# Side-chain replacements in an antibody Fv against a Lentilactobacillus DUF4649 protein

An acidic loop poses a chemical problem for any binder. Covering a carboxylate strips away its water, a cost that must be repaid with hydrogen bonds or an opposite charge, while nonpolar groups nearby need close contact. The site studied here, on a DUF4649 domain-containing protein from Lentilactobacillus, combined such a loop with helices bearing basic and hydrophobic side chains. All structures and binding outcomes below came from computation, and none was measured.

Target sequence, possibly a single domain of the protein: MLEITYKNGSSLSKISYNSVEDFIANQRLETPDLEDYYEITSVTIDGKELQLSDSTILGLYKQLTA

Starting antibody Fv: VH: QVQLKQSGPGLVQPSQSLSITCTVSGFSLTSYGIHWVRQSPGKGLEWLGVITGNGKIVYNTPFTSRLSINKDNSKSQVFFKMNSLQSNDTAIYYCARLNLGAGRFFRYWGQGTLVTVSA VL: DILLTQSPVILSVSPGERVSFSCRASQSSGVILHWYQQRTNGSPRLLIKYDKESADGIPSRFSGSGSGTDFTLSINSVESEDIADYYCQQFHNNRYTFGAGTKLELK

Folding the sequences together gives this model.
Amino acid sequence: MLEITYKNGSSLSKISYNSVEDFIANQRLETPDLEDYYEITSVTIDGKELQLSDSTILGLYKQLTA
Amino acid sequence: QVQLKQSGPGLVQPSQSLSITCTVSGFSLTSYGIHWVRQSPGKGLEWLGVITGNGKIVYNTPFTSRLSINKDNSKSQVFFKMNSLQSNDTAIYYCARLNLGAGRFFRYWGQGTLVTVSA
Amino acid sequence: DILLTQSPVILSVSPGERVSFSCRASQSSGVILHWYQQRTNGSPRLLIKYDKESADGIPSRFSGSGSGTDFTLSINSVESEDIADYYCQQFHNNRYTFGAGTKLELK
Repeated sequence: MLEITYKNGSSLSKISYNSVEDFIANQRLETPDLEDYYEITSVTIDGKELQLSDSTILGLYKQLTA
Repeated sequence: QVQLKQSGPGLVQPSQSLSITCTVSGFSLTSYGIHWVRQSPGKGLEWLGVITGNGKIVYNTPFTSRLSINKDNSKSQVFFKMNSLQSNDTAIYYCARLNLGAGRFFRYWGQGTLVTVSA
Repeated sequence: DILLTQSPVILSVSPGERVSFSCRASQSSGVILHWYQQRTNGSPRLLIKYDKESADGIPSRFSGSGSGTDFTLSINSVESEDIADYYCQQFHNNRYTFGAGTKLELK
């Protein structure tokens, strides 16, 4: 279970994926649910906080596909 | 290899309509959208709109009332139409596609269609 | 919409000189910048993506830097083939916007 708390400007939102692979597949769509520039405030995998070197959706995607 | 080839008229009279066809190869129109961008001396590059792989259409706000984008997936063709042209619509019109995978930048461009609206 | 302001309008340089192109965004949040080259009679060509990543096949003399509102494209030693117009571009809230461009010419 991948859980992402993010914002676009001042709007704070949450989204969940059943797996890391589901998130990666979504980000490869022409119109993904999450834009690259969205800021991540928190991300967990199975309840464990994941540390990001770049706290954006793009940063998460690059870290998970590296 | 990905290619975008454009057709359409070069000279248009005021208040007439512009039609351009973008014919694509090396990918499926069901997998990738086609964007339209024009380039004019006064305004440079302007994004006009997109028809997505699943057929959703988004127009840039100033063009919503006079722009129409359609496609035929089986013919690999995207049809761009703009009504009520005036002299400030003189520009090079491009079709373009985003990169493979994630990213909001235009990796592939058509050759451009010069459209001149007579004064 | 996020506005992109490019400066200067024209850069005139000699071969071998270093040059920098400026692109300033109207807000700092949500900006990821891409750079294009356009030679006379050519279509735009992607140079730099994601602020500073070179696109495939781009010579190493091109680099991108900056963040927030201030972004720079640099050529560390200009060659005659670099004569072109240069544009920055971003995407925010379903809108693509471009800067007005900077023309690079040789003295």

Binder residues carry the prefix H: for the heavy chain or L: for the light chain, and target residues carry none. Numbering is sequential along each chain and follows no antibody scheme. Each mutant was built from and compared with the reference, the best design up to that point.

In the starting model, the backbones of H:G33 and H:G53 hydrogen-bonded to E30, with H:T52 alongside, and H:R104 formed a salt bridge with E35. L:I32, L:F91 and L:H92 gathered around Y37, while L:N93 hydrogen-bonded to both Y37 and N8. Along a target helix, L:Y50 rested against L58 and L:E53 paired with K62.

## CDR-H3 and the acidic loop

The mutant combining H:R104K and L:G30L was predicted to be harmless, with no clear gain, and the reference was kept. The lysine gave up arginine's salt bridge with E35, instead hydrogen-bonding to the backbone of Q27 and L29 and lying against P32. The leucine made no lasting contact. As the binder shifted, the H:G53 bond to E30 was lost, but H:K56 reached T31 and H:L98 reached E30. These exchanges may have balanced out, suggesting that a long cation at H:104 could use backbone carbonyls in place of a carboxylate.

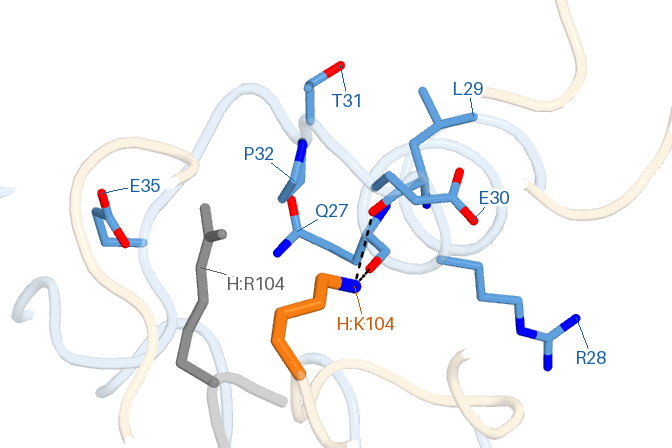
H:R104K near target Q27 through P32 and E35, with the old side chain gray, the new one orange and target residues blue. Only one of the repeated predictions is pictured each time, with dashes for its possible hydrogen bonds; a bond that most other predictions lack is treated as absent in the text.

H:G103E with H:R104H was predicted to be very harmful. The model could not place this mutant reliably, so its contacts were unknown. H:G103 had lain at the edge of D36, where a glutamate could meet like charge, and histidine is shorter than the arginine that reached E35 and is mostly neutral. Either replacement could have suited the acidic loop poorly.

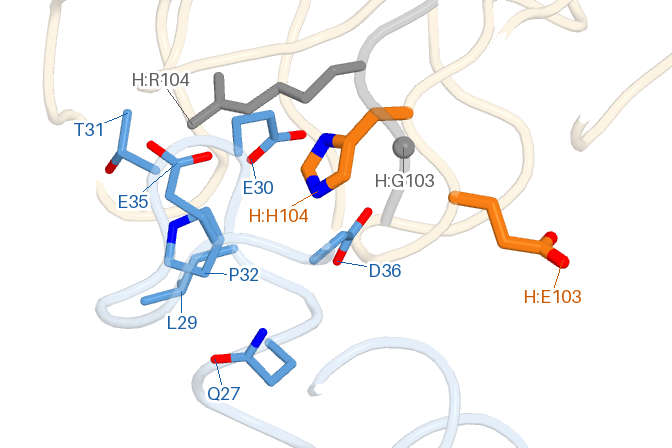
H:R104H and H:G103E with target Q27, L29 through P32, E35 and D36.

## The surroundings of E30 and Y37

A strongly harmful effect was predicted for H:G53R, L:G30Y and L:N93Y together. H:R53 only brushed A25, L29 and E30, where glycine had made a backbone hydrogen bond. L:Y30 lay against Y37, and L:Y93 traded the bonds to N8 and Y37 for contact and a backbone bond with E35. In the altered orientation, H:H35 and H:V50 met E30 and H:R104 bonded to the Q27 backbone, but E35 lost both H:R104 and L:F91. Placing an arginine near E30 had not produced a salt bridge, and the added contacts apparently failed to offset the losses.

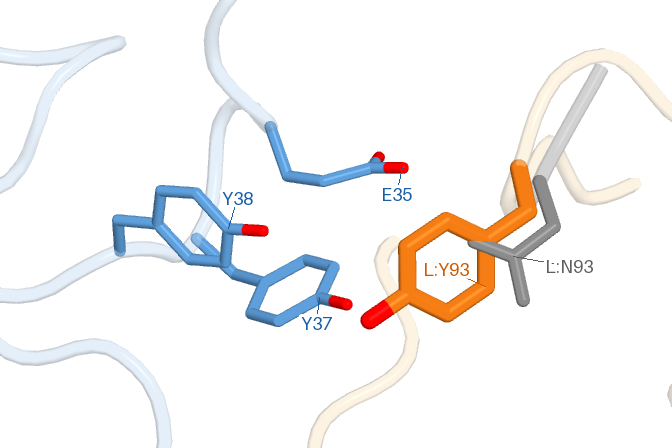
L:N93Y with target E35, Y37 and Y38, the old binder being laid onto the new pose.

The mutant carrying H:G33R, L:G30I and L:Y50M was predicted to be very harmful, and no dependable complex emerged. Arginine might have complemented E30 in charge, but it added a long side chain where the backbone itself had approached that glutamate. Methionine removed the aromatic ring beside L58, and isoleucine added bulk near Y37. Their separate effects were unresolved.

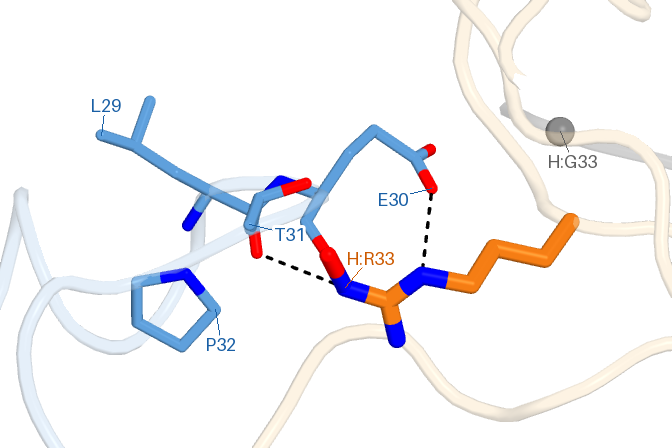
H:G33R beside target L29, E30, T31 and P32.

Pairing H:G103S with L:F91R was predicted to be harmful. L:R91 formed a salt bridge with E35, replacing phenylalanine's contact with E35 and Y37, while H:S103 made no persistent contact. H:R104 left E35 for the backbone of Q27 and L29, so the bridge had merely changed hands. H:H35 gained a hydrogen bond to E30, but the backbone bonds from H:G53 to E30 and from L:N93 to Y37 disappeared. Weaker engagement of Y37 was one plausible cost.

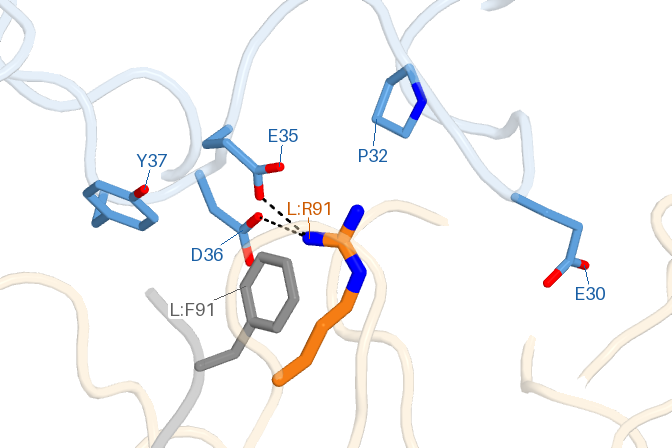
L:F91R among target E30, P32, E35, D36 and Y37.

For H:G33R with L:S29L, the prediction was very harmful, and the binder's placement was uncertain. Since L:S29 had not engaged the target, suspicion fell mainly on the arginine, which may have disturbed the backbone approach to E30. It was never tested alone, however.

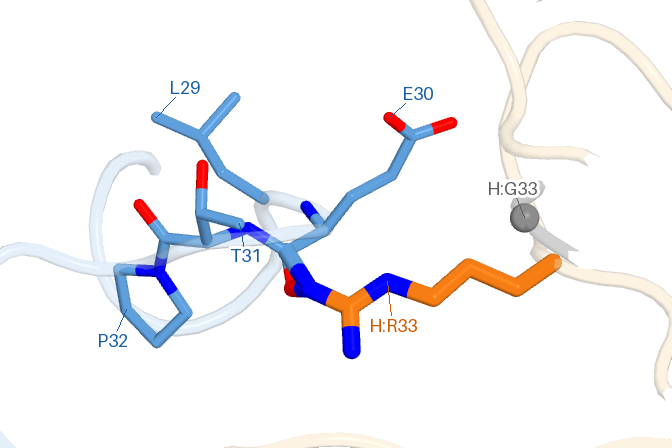
H:G33R with target residues L29 through P32.

The light-chain replacements L:G30S, L:F91P and L:N93Y were jointly predicted to be highly harmful. They yielded no trustworthy model of the complex. All lay near Y37 in the reference: proline removed an aromatic contact and would have constrained CDR-L3, while tyrosine replaced the small amide near N8. The combination may have deformed the surface that received Y37.

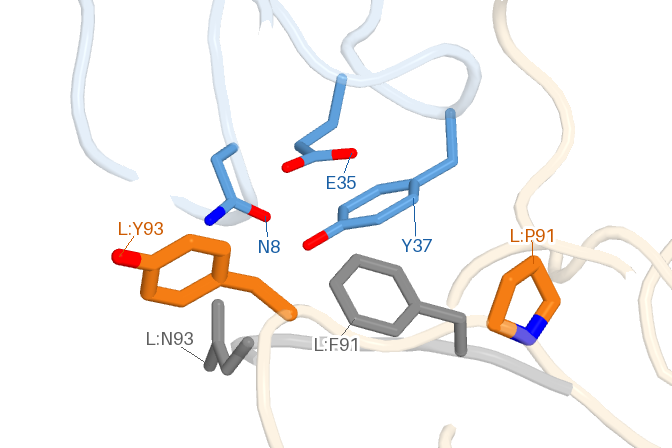
L:N93Y and L:F91P with target N8, E35 and Y37, the mutant being laid onto the reference pose.

H:G33M, L:S29Y and L:N93D made a mutant predicted to be harmful. H:M33 kept the backbone bond to E30 and added side-chain contact, showing that this position could physically hold more than glycine. L:Y29, in place of an unengaged serine, hydrogen-bonded to the backbone of K7 and G9 and touched N8, G9 and Y37. L:D93 retained the bond to Y37 but lost the one to N8. The contacts, mostly gains, did not explain the outcome, although adding a carboxylate near an acidic loop may have contributed.

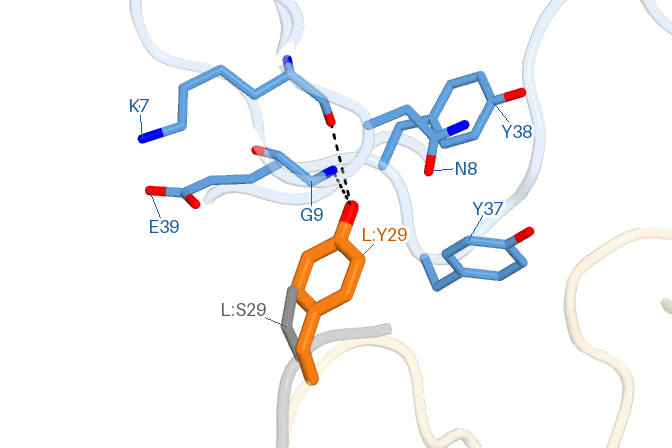
L:S29Y with target K7, N8, G9, Y37, Y38 and E39.

Severe harm was predicted when H:T52N and H:G53H were combined with L:N93F. No binding arrangement could be assigned with confidence. The heavy-chain replacements altered neighbors that both met E30, and phenylalanine could not reproduce asparagine's side-chain hydrogen bonding. Both ends of the loop interface may therefore have suffered.

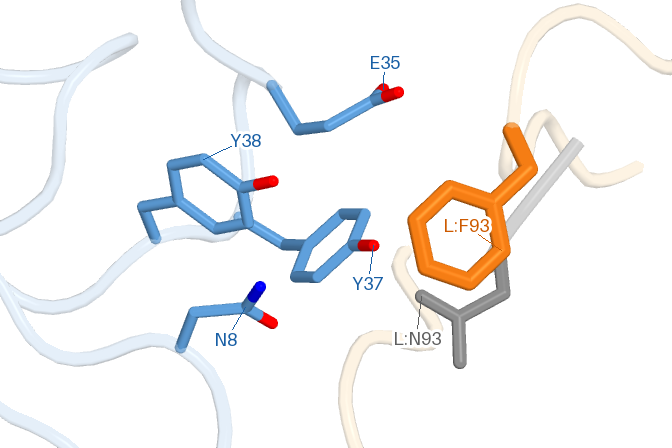
L:N93F with target N8, E35, Y37 and Y38.

## CDR-H3, CDR-L3 and the region around E35

The set H:Y32Q, H:G103N and H:R104L was predicted to be very harmful, leaving the complex poorly defined. H:Y32 and H:G103 had only grazed E30 and D36, respectively, whereas H:R104 had paired with E35. Leucine could donate no side-chain hydrogen bond to a carboxylate or carbonyl. Taken with the lysine and histidine mutants, this suggested a need for length and positive charge, though both harmful mutants had also replaced H:G103.

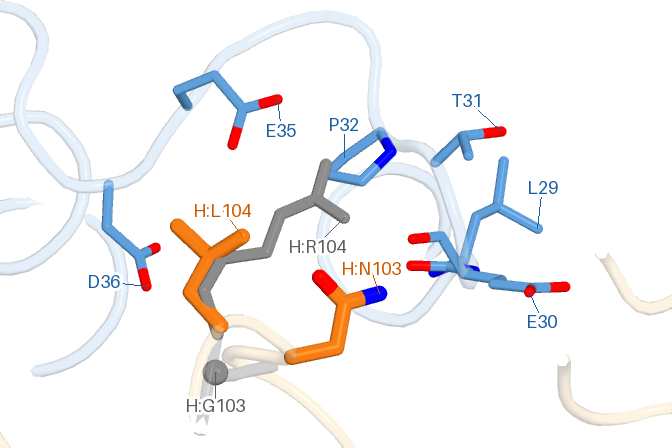
H:R104L and H:G103N with target L29 through P32, E35 and D36, the mutant being laid onto the reference pose.

L:G30S with L:F91A was predicted to be harmful. Serine skimmed Y37 much as glycine had, but alanine lost the ring's contact with E35 and scarcely reached Y37. L:H92 gained a hydrogen bond to Y37, the L:N93 backbone switched from Y37 to E35, and H:R104 met P32, while H:G53 released E30. The space vacated by the ring was the likeliest source of the penalty.

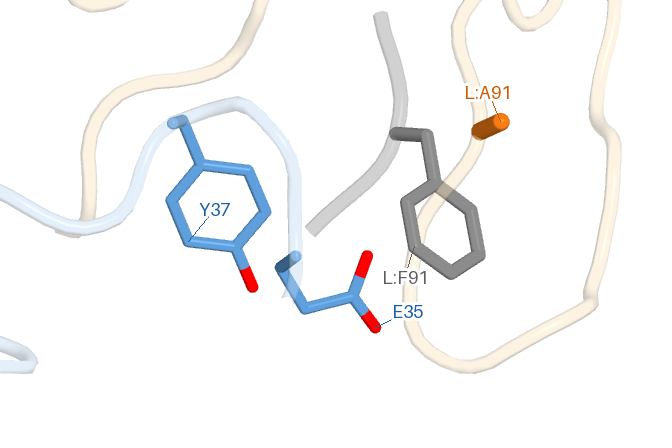
L:F91A beside target E35 and Y37.

Combining H:G33S and L:F91I was predicted to be very harmful, and the model settled on no credible complex. Isoleucine kept L:91 hydrophobic but substituted a branched shape for the flat ring against E35 and Y37. Crowding alone was a poor explanation for the serine, since the larger methionine had preserved the bond to E30.

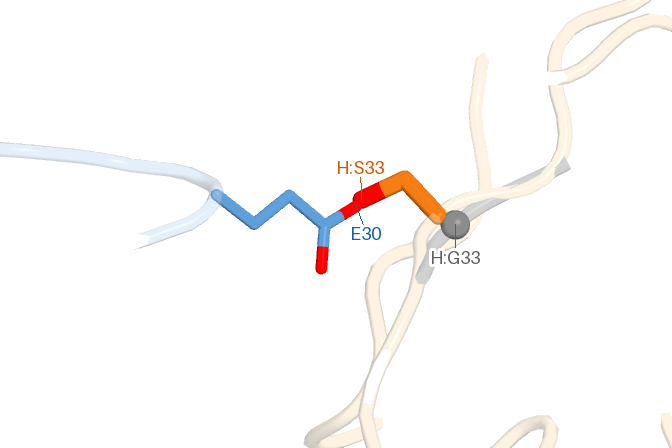
H:G33S near target E30, the mutant being laid onto the reference pose.

A very harmful outcome was predicted for H:T52P, H:G103A and L:F91W, with contacts too uncertain to read. Proline could have distorted CDR-H2 beside E30, and alanine could have restricted the CDR-H3 backbone near D36. Tryptophan preserved aromatic character but may have been too wide for the space by E35 and Y37.

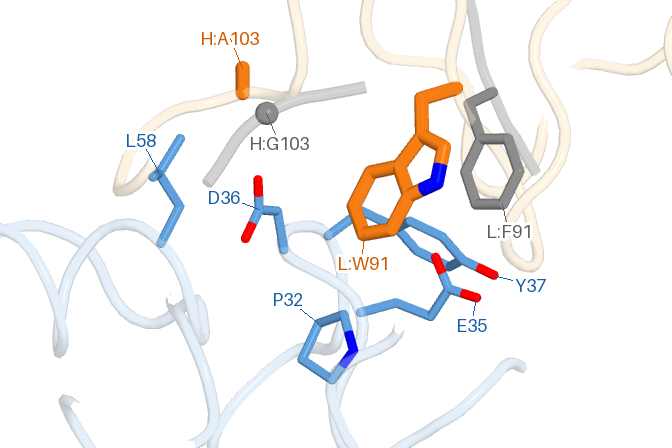
L:F91W and H:G103A with target P32, E35, D36, Y37 and L58.

The mutant bearing H:I34V, H:L100S and L:F91Y was predicted to be helpful and became the reference. Tyrosine kept the contacts with E35 and Y37 and added a hydrogen bond to E35, while the H:R104 salt bridge was lost. A ring of nearly unchanged shape with a hydroxyl donor plausibly suited this mixed aromatic and acidic patch. Neither heavy-chain position engaged the target before or after, but indirect effects on the loops could not be excluded.

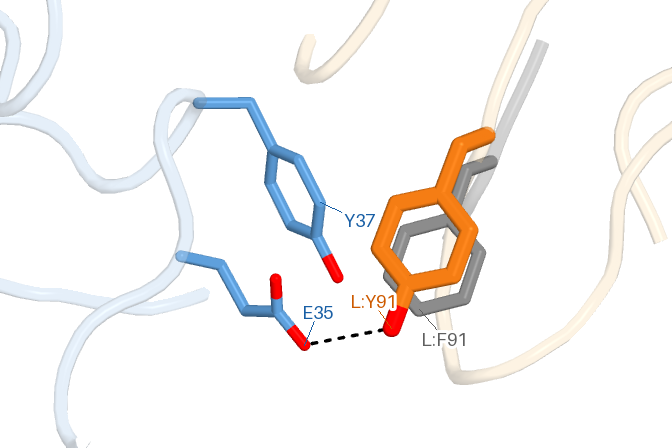
L:F91Y beside target E35 and Y37.

## The heavy chain at E30 and the flanking helices

H:Y32L with L:R95V was predicted to be helpful, and this mutant in turn became the reference. Leucine lay against E30, which tyrosine had only grazed, perhaps fitting better along the glutamate's nonpolar stem. L:95 stayed clear of the target as either residue, so its share of the gain was unknown.

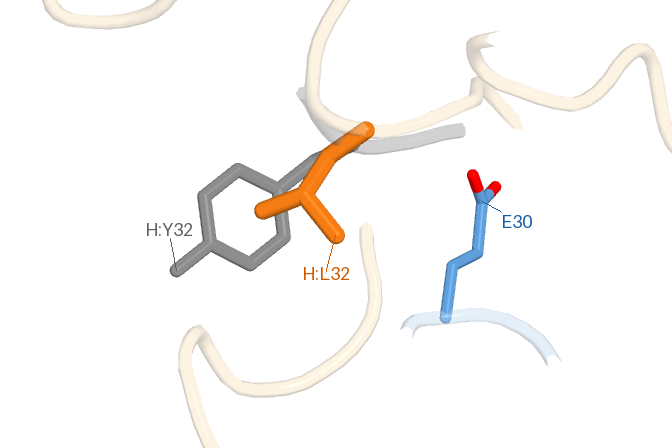
H:Y32L next to target E30.

Adding H:G33N, H:G103N and L:Y50F to the new reference was predicted to be highly harmful. The mutant could not be positioned with any certainty. Phenylalanine removed only a hydroxyl from the ring that now met L58 and K62. The asparagines replaced glycines near E30 and D36 and may have restricted backbone conformations there, although no replacement was isolated.

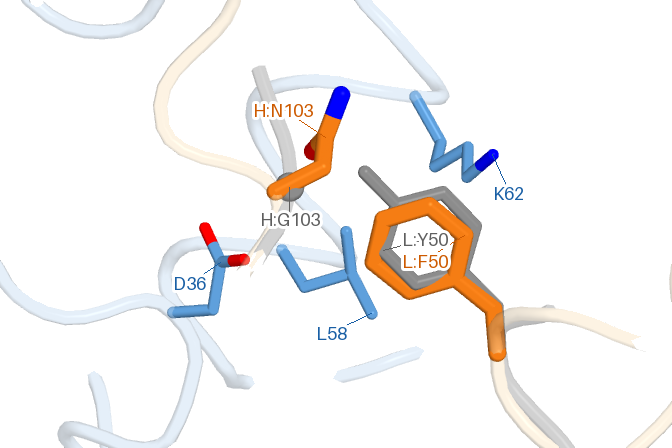
L:Y50F and H:G103N with target D36, L58 and K62, the mutant being laid onto the reference pose.

Together, H:L98R and H:N99E were predicted to be helpful and were carried forward. Neither original residue had held a stable contact. H:R98 lay along E30, formed a salt bridge with it and hydrogen-bonded to the R28 backbone, whereas H:E99 remained unengaged. The binder moved, bringing H:V50 and H:H35 against E30, the latter with a hydrogen bond. H:L32 and H:G53 let go of E30, and L:I32 left Y37. Supplying the enclosed carboxylate with a countercharge probably outweighed these losses, though H:E99 may have helped indirectly.

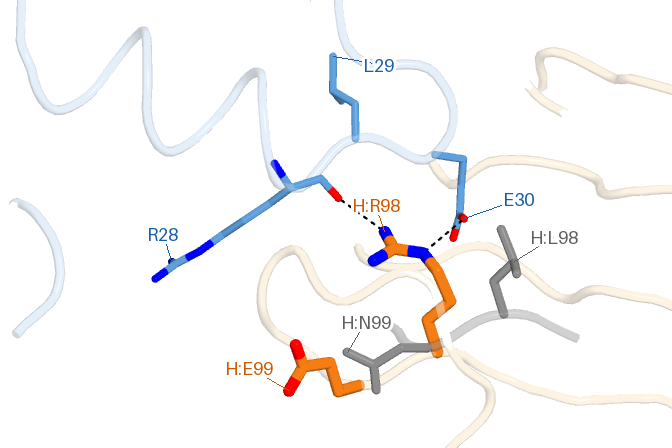
H:L98R and H:N99E with target R28, L29 and E30.

## The resulting interface

The best design carried H:Y32L, H:I34V, H:L98R, H:N99E, H:L100S, L:F91Y and L:R95V. Its predicted binding was far better than that of the starting Fv, and its interface was modelled with confidence.

Sequence of this design: VH: QVQLKQSGPGLVQPSQSLSITCTVSGFSLTSLGVHWVRQSPGKGLEWLGVITGNGKIVYNTPFTSRLSINKDNSKSQVFFKMNSLQSNDTAIYYCARRESGAGRFFRYWGQGTLVTVSA VL: DILLTQSPVILSVSPGERVSFSCRASQSSGVILHWYQQRTNGSPRLLIKYDKESADGIPSRFSGSGSGTDFTLSINSVESEDIADYYCQQYHNNVYTFGAGTKLELK

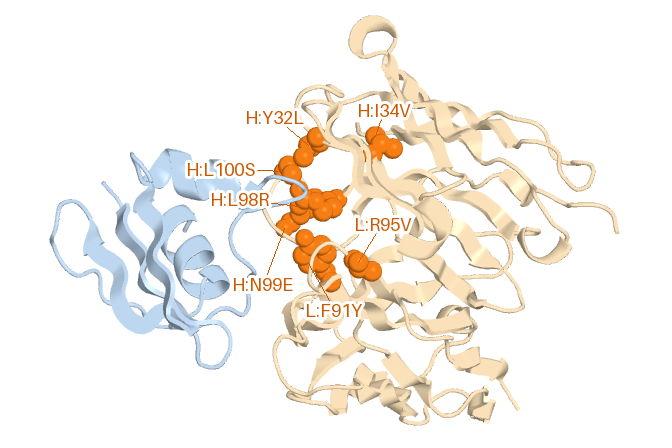
The whole final complex, with the target pale blue, the binder pale orange and side chains differing from the start as orange spheres.

The predictions favored an interface centered on E30, with a cation at H:98, hydrogen bonds from H:H35 and the H:G33 backbone, and compact side chains at H:V50 and H:T52. They also favored a long, positive residue at H:104, where arginine ultimately bonded to the backbone of Q27, L29 and E30 and covered P32. H:K56 supplied a donor for T31.

Around E35 and Y37, the preferred design used a polar ring at L:H92 and a backbone bond from L:N93. Tyrosine was the favored residue at L:91, although it was no longer a principal contact after the binder moved. The helices were met by small H:A102 against Q27 and Y61, aromatic L:Y50 against L58 and K62, and acidic L:E53 opposite K62.

The predictions disfavored every mutant that replaced H:G33, H:T52, H:G53, H:G103, L:Y50 or L:N93, that removed the cation at H:104, or that put anything tested other than tyrosine in place of L:F91. Because replacements always came in groups, these were cautions and not proven requirements. Overall, the predictions favored adding charge and hydrogen-bond donors where they could reach the acidic loop, while leaving the nearby glycines intact.